The target was a LytR/AlgR family response regulator transcription factor from Coprobacillaceae.

Target sequence: MLLKDIFYMERKLRTTFIVTPTHTYSTSEKLEDLLKRLGETFAMPHRSYIINLKMVQEITKDSALLVDGTSIPISRSYYKTLKDQINNLIP

Starting nanobody, numbered sequentially along the chain: QVQLQESGGGLVQPGGSLRLSCAASGFTFSDSAMSWVRQAPGEGREWVSTISARRGNPVYADSVKGRFTIARDNVKNTLYLLMDSLKSDDTAVYYCARRVYNRPIFYYWGQGTQVTVSS

A model of the two together, with the target as the first chain:
């Protein structure tokens, strides 16, 4: 599994789903632990999600639209940090 | 039913160019994000590029960025992959793919078209 190809991850109960363009994987690992192993191109817009910033088409105050059409919620407390992280990826 | 048919593959020398096409039917093409995925012999599937619905905002795998261009024609219901500066590592069967976002997530694939880059 290539980490850089991930669209997003979603935590539901005790399971984390990892969605890629080709397959969906599952693991018992928590998002916090997974994020520590991911590069700076990944961010948490919400306590239940990790997104790949390279796959983001559009950011609004309450959602991130990914290129595949997936809409991921952004919690208000995460918005500023998310925007700062996106700005730090500009080459 | 959903049908995806790739074409345009072939044999090409390193540094050469090809254009792949994918004819789509059985769904509202303009409302779907579309992807190219490739599979080299003895390897798993590798994502190449995705283009969003409608306006067609593209993203690319790092291995092809700057060399490949994904495009869509919503009038002709056709997805394209323009490949420039081809390398031997680009040798693979290329698939047009559609992901249906529901539960469970379903992936639809075409039959594939062979691209071979050899000197």
């Amino acid at each position: 599994m290539l980490l850089k190809d991930i669209f997003y991850m979603e935590r539901k109960l005790r399971t984390t789903f990892i969605v890629t363009p080709t397959h969906t994987y599952s693991t018992s690992e928590k998002l916090e632990d997974l994020l520590k192993r991911l590069g700076e191109t990944f961010a948490m817009p919400h306590r239940s999600y990790i997104i790949n910033l390279k796959m983001v088409q559009e950011i609004t105050k309450d959602s991130a639209l990914l290129v595949d059409g997936t809409s991921i919620p952004i919690s208000r407390s995460y918005y500023k940090t998310l925007k700062d992280q996106i700005n730090n990826l500009i080459p | 039913q959903v049908q995806l048919q790739e074409s345009g593959g072939g044999l090409v020398q390193p540094g050469g160019s090809l254009r792949l096409s994918c004819a789509a039917s059985g769904f509202t093409f303009s409302d779907s994000a579309m992807s190219w995925v490739r599979q080299a012999p003895g390897e798993g599937r590798e994502w190449v590029s995705t283009i969003s619905a409608r306006r067609g905002n593209p993203v690319y795998a790092d291995s092809v960025k700057g060399r490949f261009t994904i495009a869509r024609d919503n009038v002709k219901n056709t997805l394209y992959l323009l490949m420039d500066s081809l390398k031997s590592d680009d040798t693979a069967v290329y698939y047009c793919a559609r992901r249906v976002y529901n539960r469970p997530i379903f992936y639809y694939w075409g039959q594939g078209t062979q691209v071979t880059v050899s000197s």

Every structure and binding outcome here was predicted by computation, not measured.

## Y101→P in CDR3

When Y101→P was introduced into the binder, the predicted complex was tighter. The tyrosine had hydrogen-bonded to and rested against target Y8, whereas proline lay against target G69. Nearby, binder N102 reached target T70, and binder R103 no longer sat near the like charge of target K12. Proline restricts the backbone, so it may have helped by reshaping the loop. This swap was carried forward.

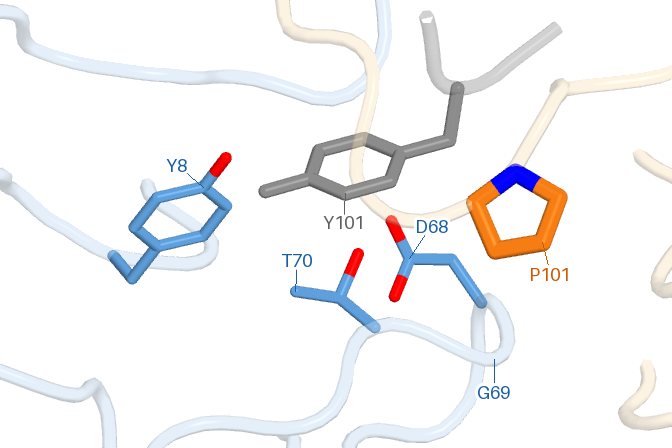
Y101→P beside target Y8, D68, G69 and T70, with the old side chain gray, the new one orange and target residues blue. Each close-up shows one of several predicted models, with close polar atoms joined by dashes; the description keeps to bonds found in a majority of the models.

## S52→N in CDR2

With the binder carrying S52→N, its predicted affinity held steady. Asparagine kept serine's contact with target V67 and added a hydrogen bond to that residue's backbone, perhaps only repaying the cost of shedding water. Serine stayed.

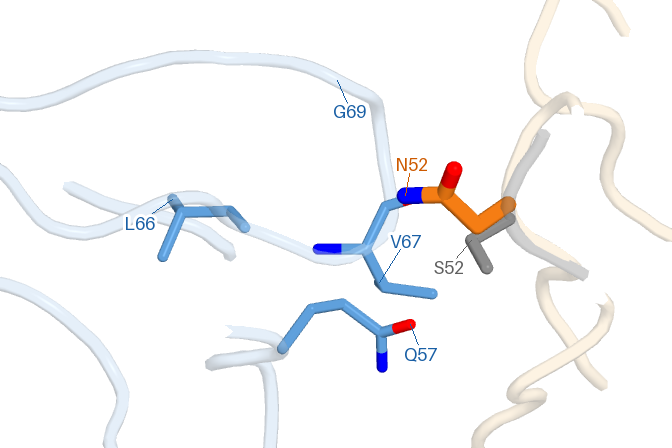
S52→N with target Q57, L66, V67 and G69.

## A33→F in CDR1

A33→F was evaluated next, and the prediction was strongly unfavorable. Alanine's methyl group had nestled against target D68. The phenylalanine variant could not be placed reliably on the target, so crowding by the ring was only an inference.

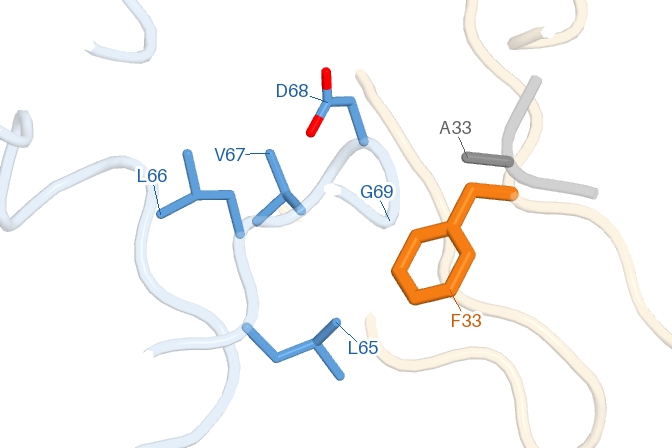
A33→F beside the target stretch from L65 to G69.

## T50→S in CDR2

Swapped into the best design so far, T50→S did not appreciably alter predicted binding. Threonine had pressed against target V67, while serine, a methyl group smaller, only grazed target F7 and V67. That methyl seemed dispensable, but with nothing gained, threonine remained.

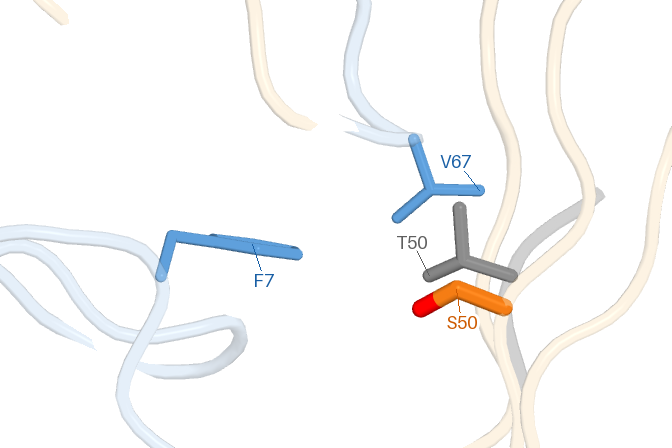
T50→S with target F7 and V67.

## A33→N in CDR1

In the models, the A33→N variant bound far less favorably than the best design so far. Alanine had fitted against target D68, but asparagine yielded no trustworthy arrangement of the complex. With both a polar and an aromatic replacement failing, size looked like the shared problem.

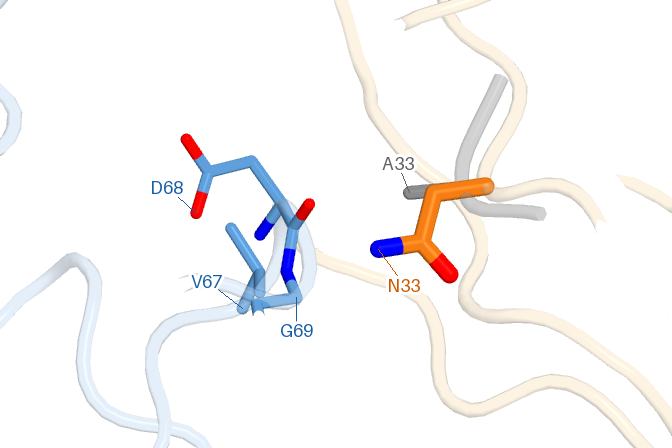
A33→N near target V67, D68 and G69.

## I51→Y in CDR2

The I51→Y variant's predicted affinity was maintained. Neither side chain touched the target consistently, which probably explained the tolerance. Binder S52 and N57 picked up contacts with target Q57 to no clear benefit, and the swap was set aside.

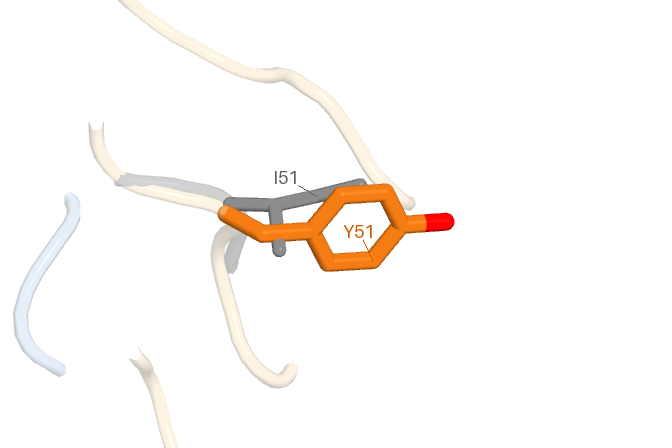
I51→Y, with no target residue close enough to draw.

## S52→Y in CDR2

When S52→Y was introduced, the predicted complex was much weaker. Serine had sat against target V67, and with tyrosine the binder's placement became uncertain. Since asparagine had been tolerated, this spot seemed to have room for an amide but not a large ring.

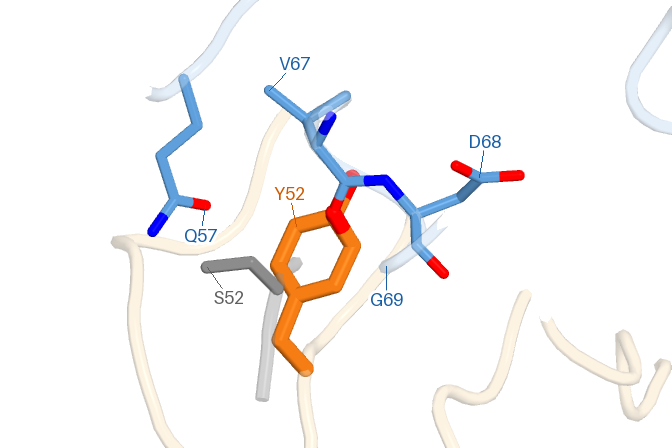
S52→Y with target Q57, V67, D68 and G69.

## Y107→H in CDR3

With Y107→H in the binder, expected affinity stayed about level. Tyrosine had covered target P21 and T22 and hydrogen-bonded to the backbone of target T20 and P21. Histidine kept both kinds of contact, though only with P21. A smaller polar ring apparently sufficed, but tyrosine was retained.

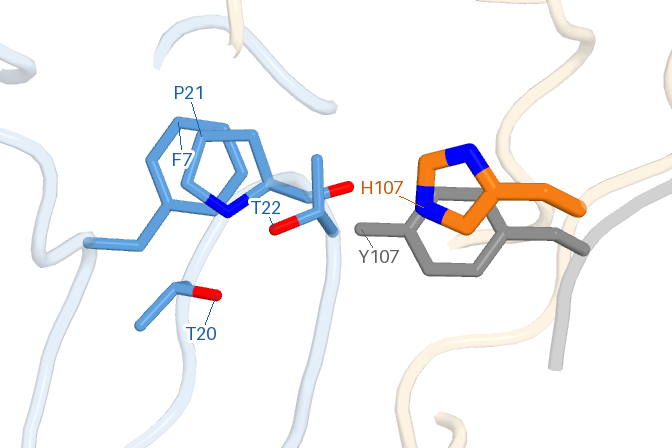
Y107→H with target F7, T20, P21 and T22.

## N102→D in CDR3

N102→D was assessed for its effect on binding, and the computed verdict was favorable. Asparagine had touched target T70 and hydrogen-bonded to the backbone of target S71, yet aspartate made no lasting contact. Binder P101 also eased off target G69.

Meanwhile, binder R99 settled against target F7, and binder I105 against target V19. The benefit may have come indirectly, through this hydrophobic packing. N102→D joined Y101→P in the best design so far.

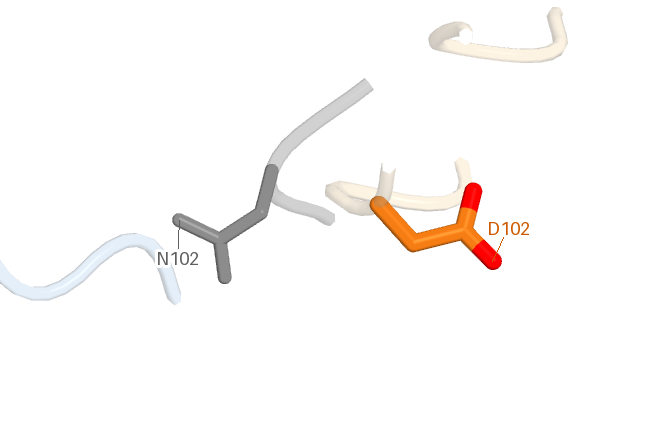
N102→D, with the old binder laid onto the new pose and no target residue near enough to draw.

## T50→Y in CDR2

Placed in the best design so far, T50→Y severely impaired predicted binding. Threonine had lain against target V67, whereas tyrosine gave no dependable model of the complex. Given that serine was accepted, the ring was probably too bulky.

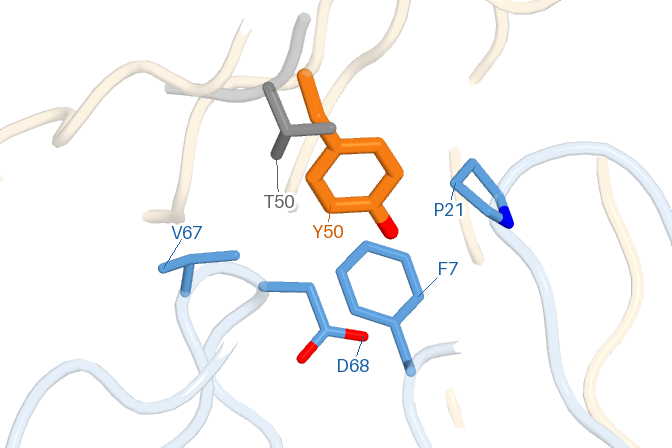
T50→Y with target F7, P21, V67 and D68.

## P101→R in CDR3

In the modelled complex, the P101→R variant bound far less favorably than the best design so far. Proline had only brushed target D68 and T70, and arginine found no stable partner. Further along, binder Y107 lost its contact with target T22 and its backbone hydrogen bonds to target T20 and H23, while gaining such a bond to P21. This again suggested that proline mattered for loop shape.

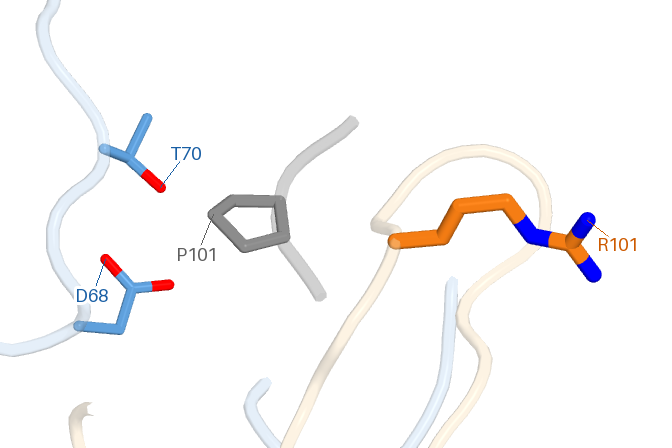
P101→R near target D68 and T70.

## R99→I in CDR3

The R99→I variant's computed affinity decreased. Arginine had formed a salt bridge with target D68, hydrogen-bonded to target T70 and leaned on target F7. Isoleucine still touched D68, but a hydrocarbon side chain offers neither charge nor hydrogen bonds, which likely accounted for the drop.

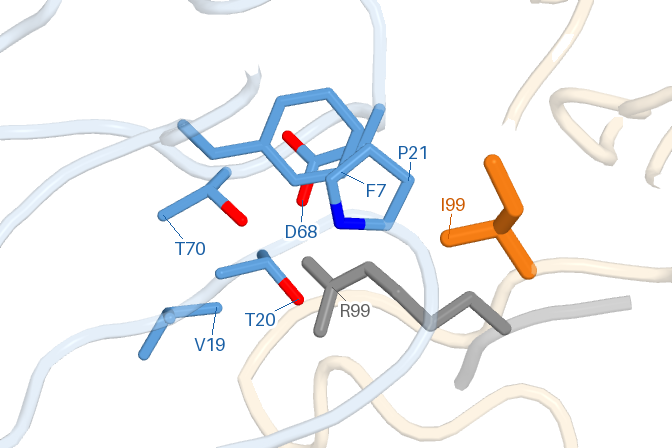
R99→I with target residues including F7, V19, D68 and T70.

## I105→N in CDR3

When I105→N was introduced, the modelled complex was tighter. Isoleucine had rested on target V19, while asparagine only skimmed target T24. However, binder P104 gained a backbone hydrogen bond to T24, binder P101 returned to target G69, and binder V59 met target M55. Giving up a hydrophobic contact may have let the loop sit better along the target's strand. The swap was kept.

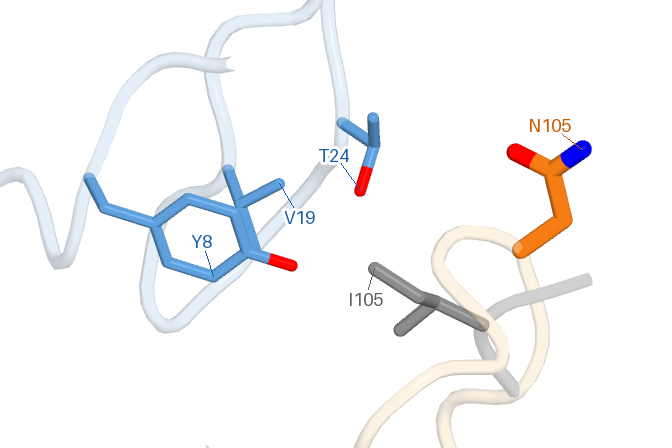
I105→N with target Y8, V19 and T24.

## Y107→R in CDR3

Once the binder carried Y107→R, its predicted affinity fell sharply. Tyrosine had lain across target P21, T22 and H23, with hydrogen bonds along that stretch. Arginine preserved much of this, but lost the packing on P21 and shifted a backbone hydrogen bond from target T24 to P21. Those differences hardly explained so large a fall, though histidine's earlier tolerance hinted that a flat ring mattered.

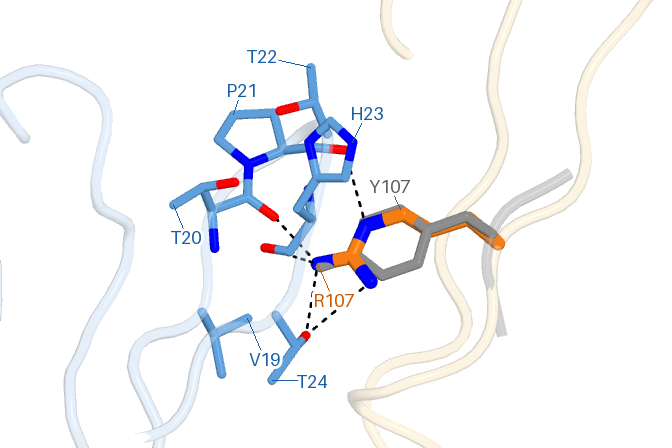
Y107→R beside the target stretch from V19 to T24.

## D102→P in CDR3

D102→P was evaluated, and the predicted effect on binding was neutral. Aspartate had no regular target partner, and proline came only lightly against target Y8. The earlier gain at this position therefore seemed not to require a negative charge. Aspartate stayed.

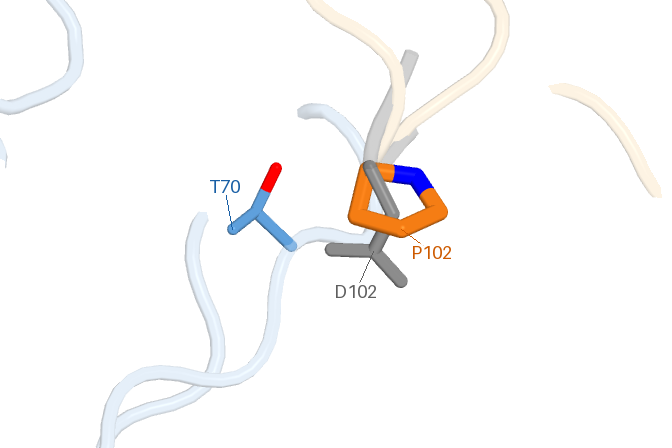
D102→P near target T70.

## R99→F in CDR3

Swapped into the best design so far, R99→F weakened predicted binding. Phenylalanine touched target D68 but gave up arginine's salt bridge there, its hydrogen bond to target T70 and its contact with target V19. New backbone hydrogen bonds from binder N105 to target T20 and P21 did not make up the difference. As with isoleucine, hydrophobic bulk appeared a poor substitute for charge pairing.

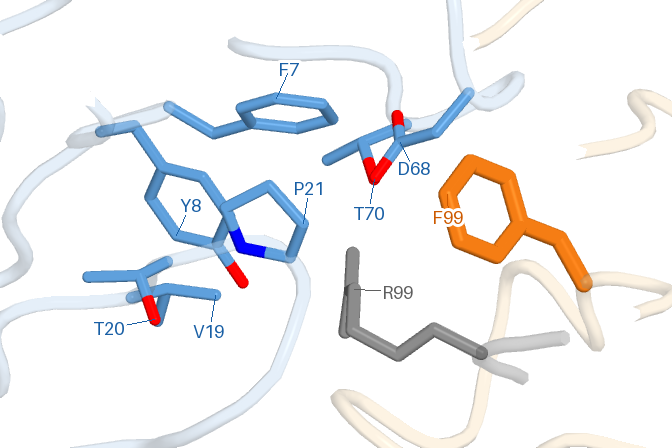
R99→F with target residues including F7, V19, D68 and T70.

## A33→G in CDR1

In the calculations, the A33→G variant bound about as favorably as the best design so far. Alanine's contact with target D68 dwindled to a faint touch on V67 and D68. Staying small evidently mattered more than the methyl group itself, and alanine was retained.

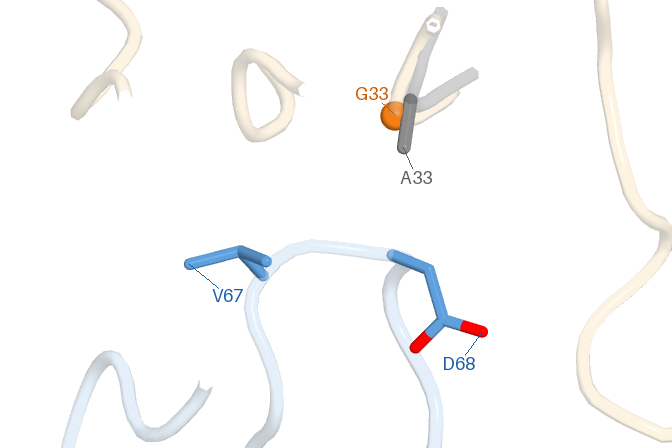
A33→G near target V67 and D68.

## V59→Y in CDR2

The V59→Y variant's predicted affinity decreased greatly. Valine had spanned target M55, in a helix, and V67, in a loop. Tyrosine reached only V67, suggesting that a compact branched side chain suited this hydrophobic patch better than a long ring.

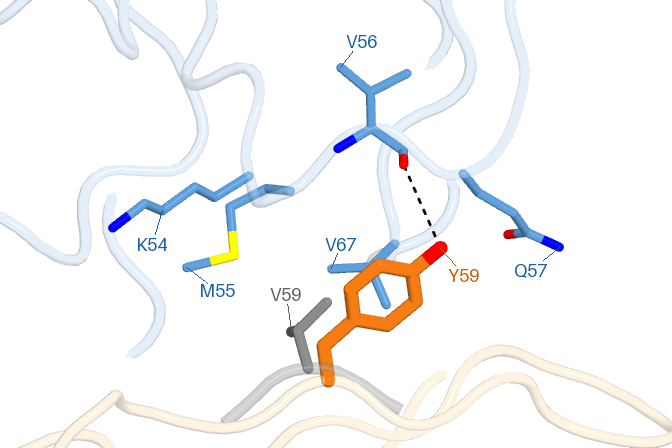
V59→Y with target K54, M55, V56, Q57 and V67.

## The resulting design and what the target favored

The best design overall combined Y101→P, N102→D and I105→N. It was predicted to bind far better than the starting nanobody, with a confidently modelled interface.

Its sequence: QVQLQESGGGLVQPGGSLRLSCAASGFTFSDSAMSWVRQAPGEGREWVSTISARRGNPVYADSVKGRFTIARDNVKNTLYLLMDSLKSDDTAVYYCARRVPDRPNFYYWGQGTQVTVSS

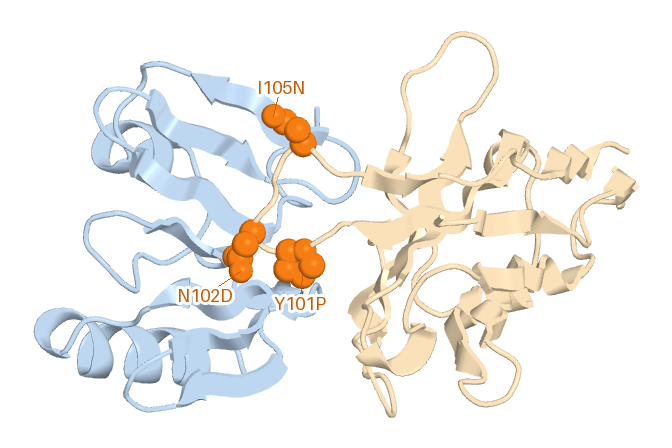
The whole final complex, with the target pale blue, the binder pale orange and side chains that differ from the start as orange spheres.

The predictions favored a binder anchored by CDR3, with arginine at 99 pairing with target D68 and T70, and a polar ring at 107, tyrosine or histidine, on the target loop around P21. Between these anchors they favored proline at 101, aspartate or proline at 102, and asparagine over isoleucine at 105, apparently more for the loop's fit than for direct contact.

Around target M55, V67 and D68, the models preferred compact binder residues: alanine or glycine at 33, threonine or serine at 50, serine or asparagine at 52, and valine at 59. The framework added contacts that no swap tested, with V37 and W109 on target T22, W47 on target D5, P21 and M55, and D62 in a salt bridge with target K54.

The swaps to avoid, on these predictions, were residues larger than alanine at binder position 33, tyrosine at 50, 52 or 59, hydrophobic replacements at 99, and arginine at 101 or 107.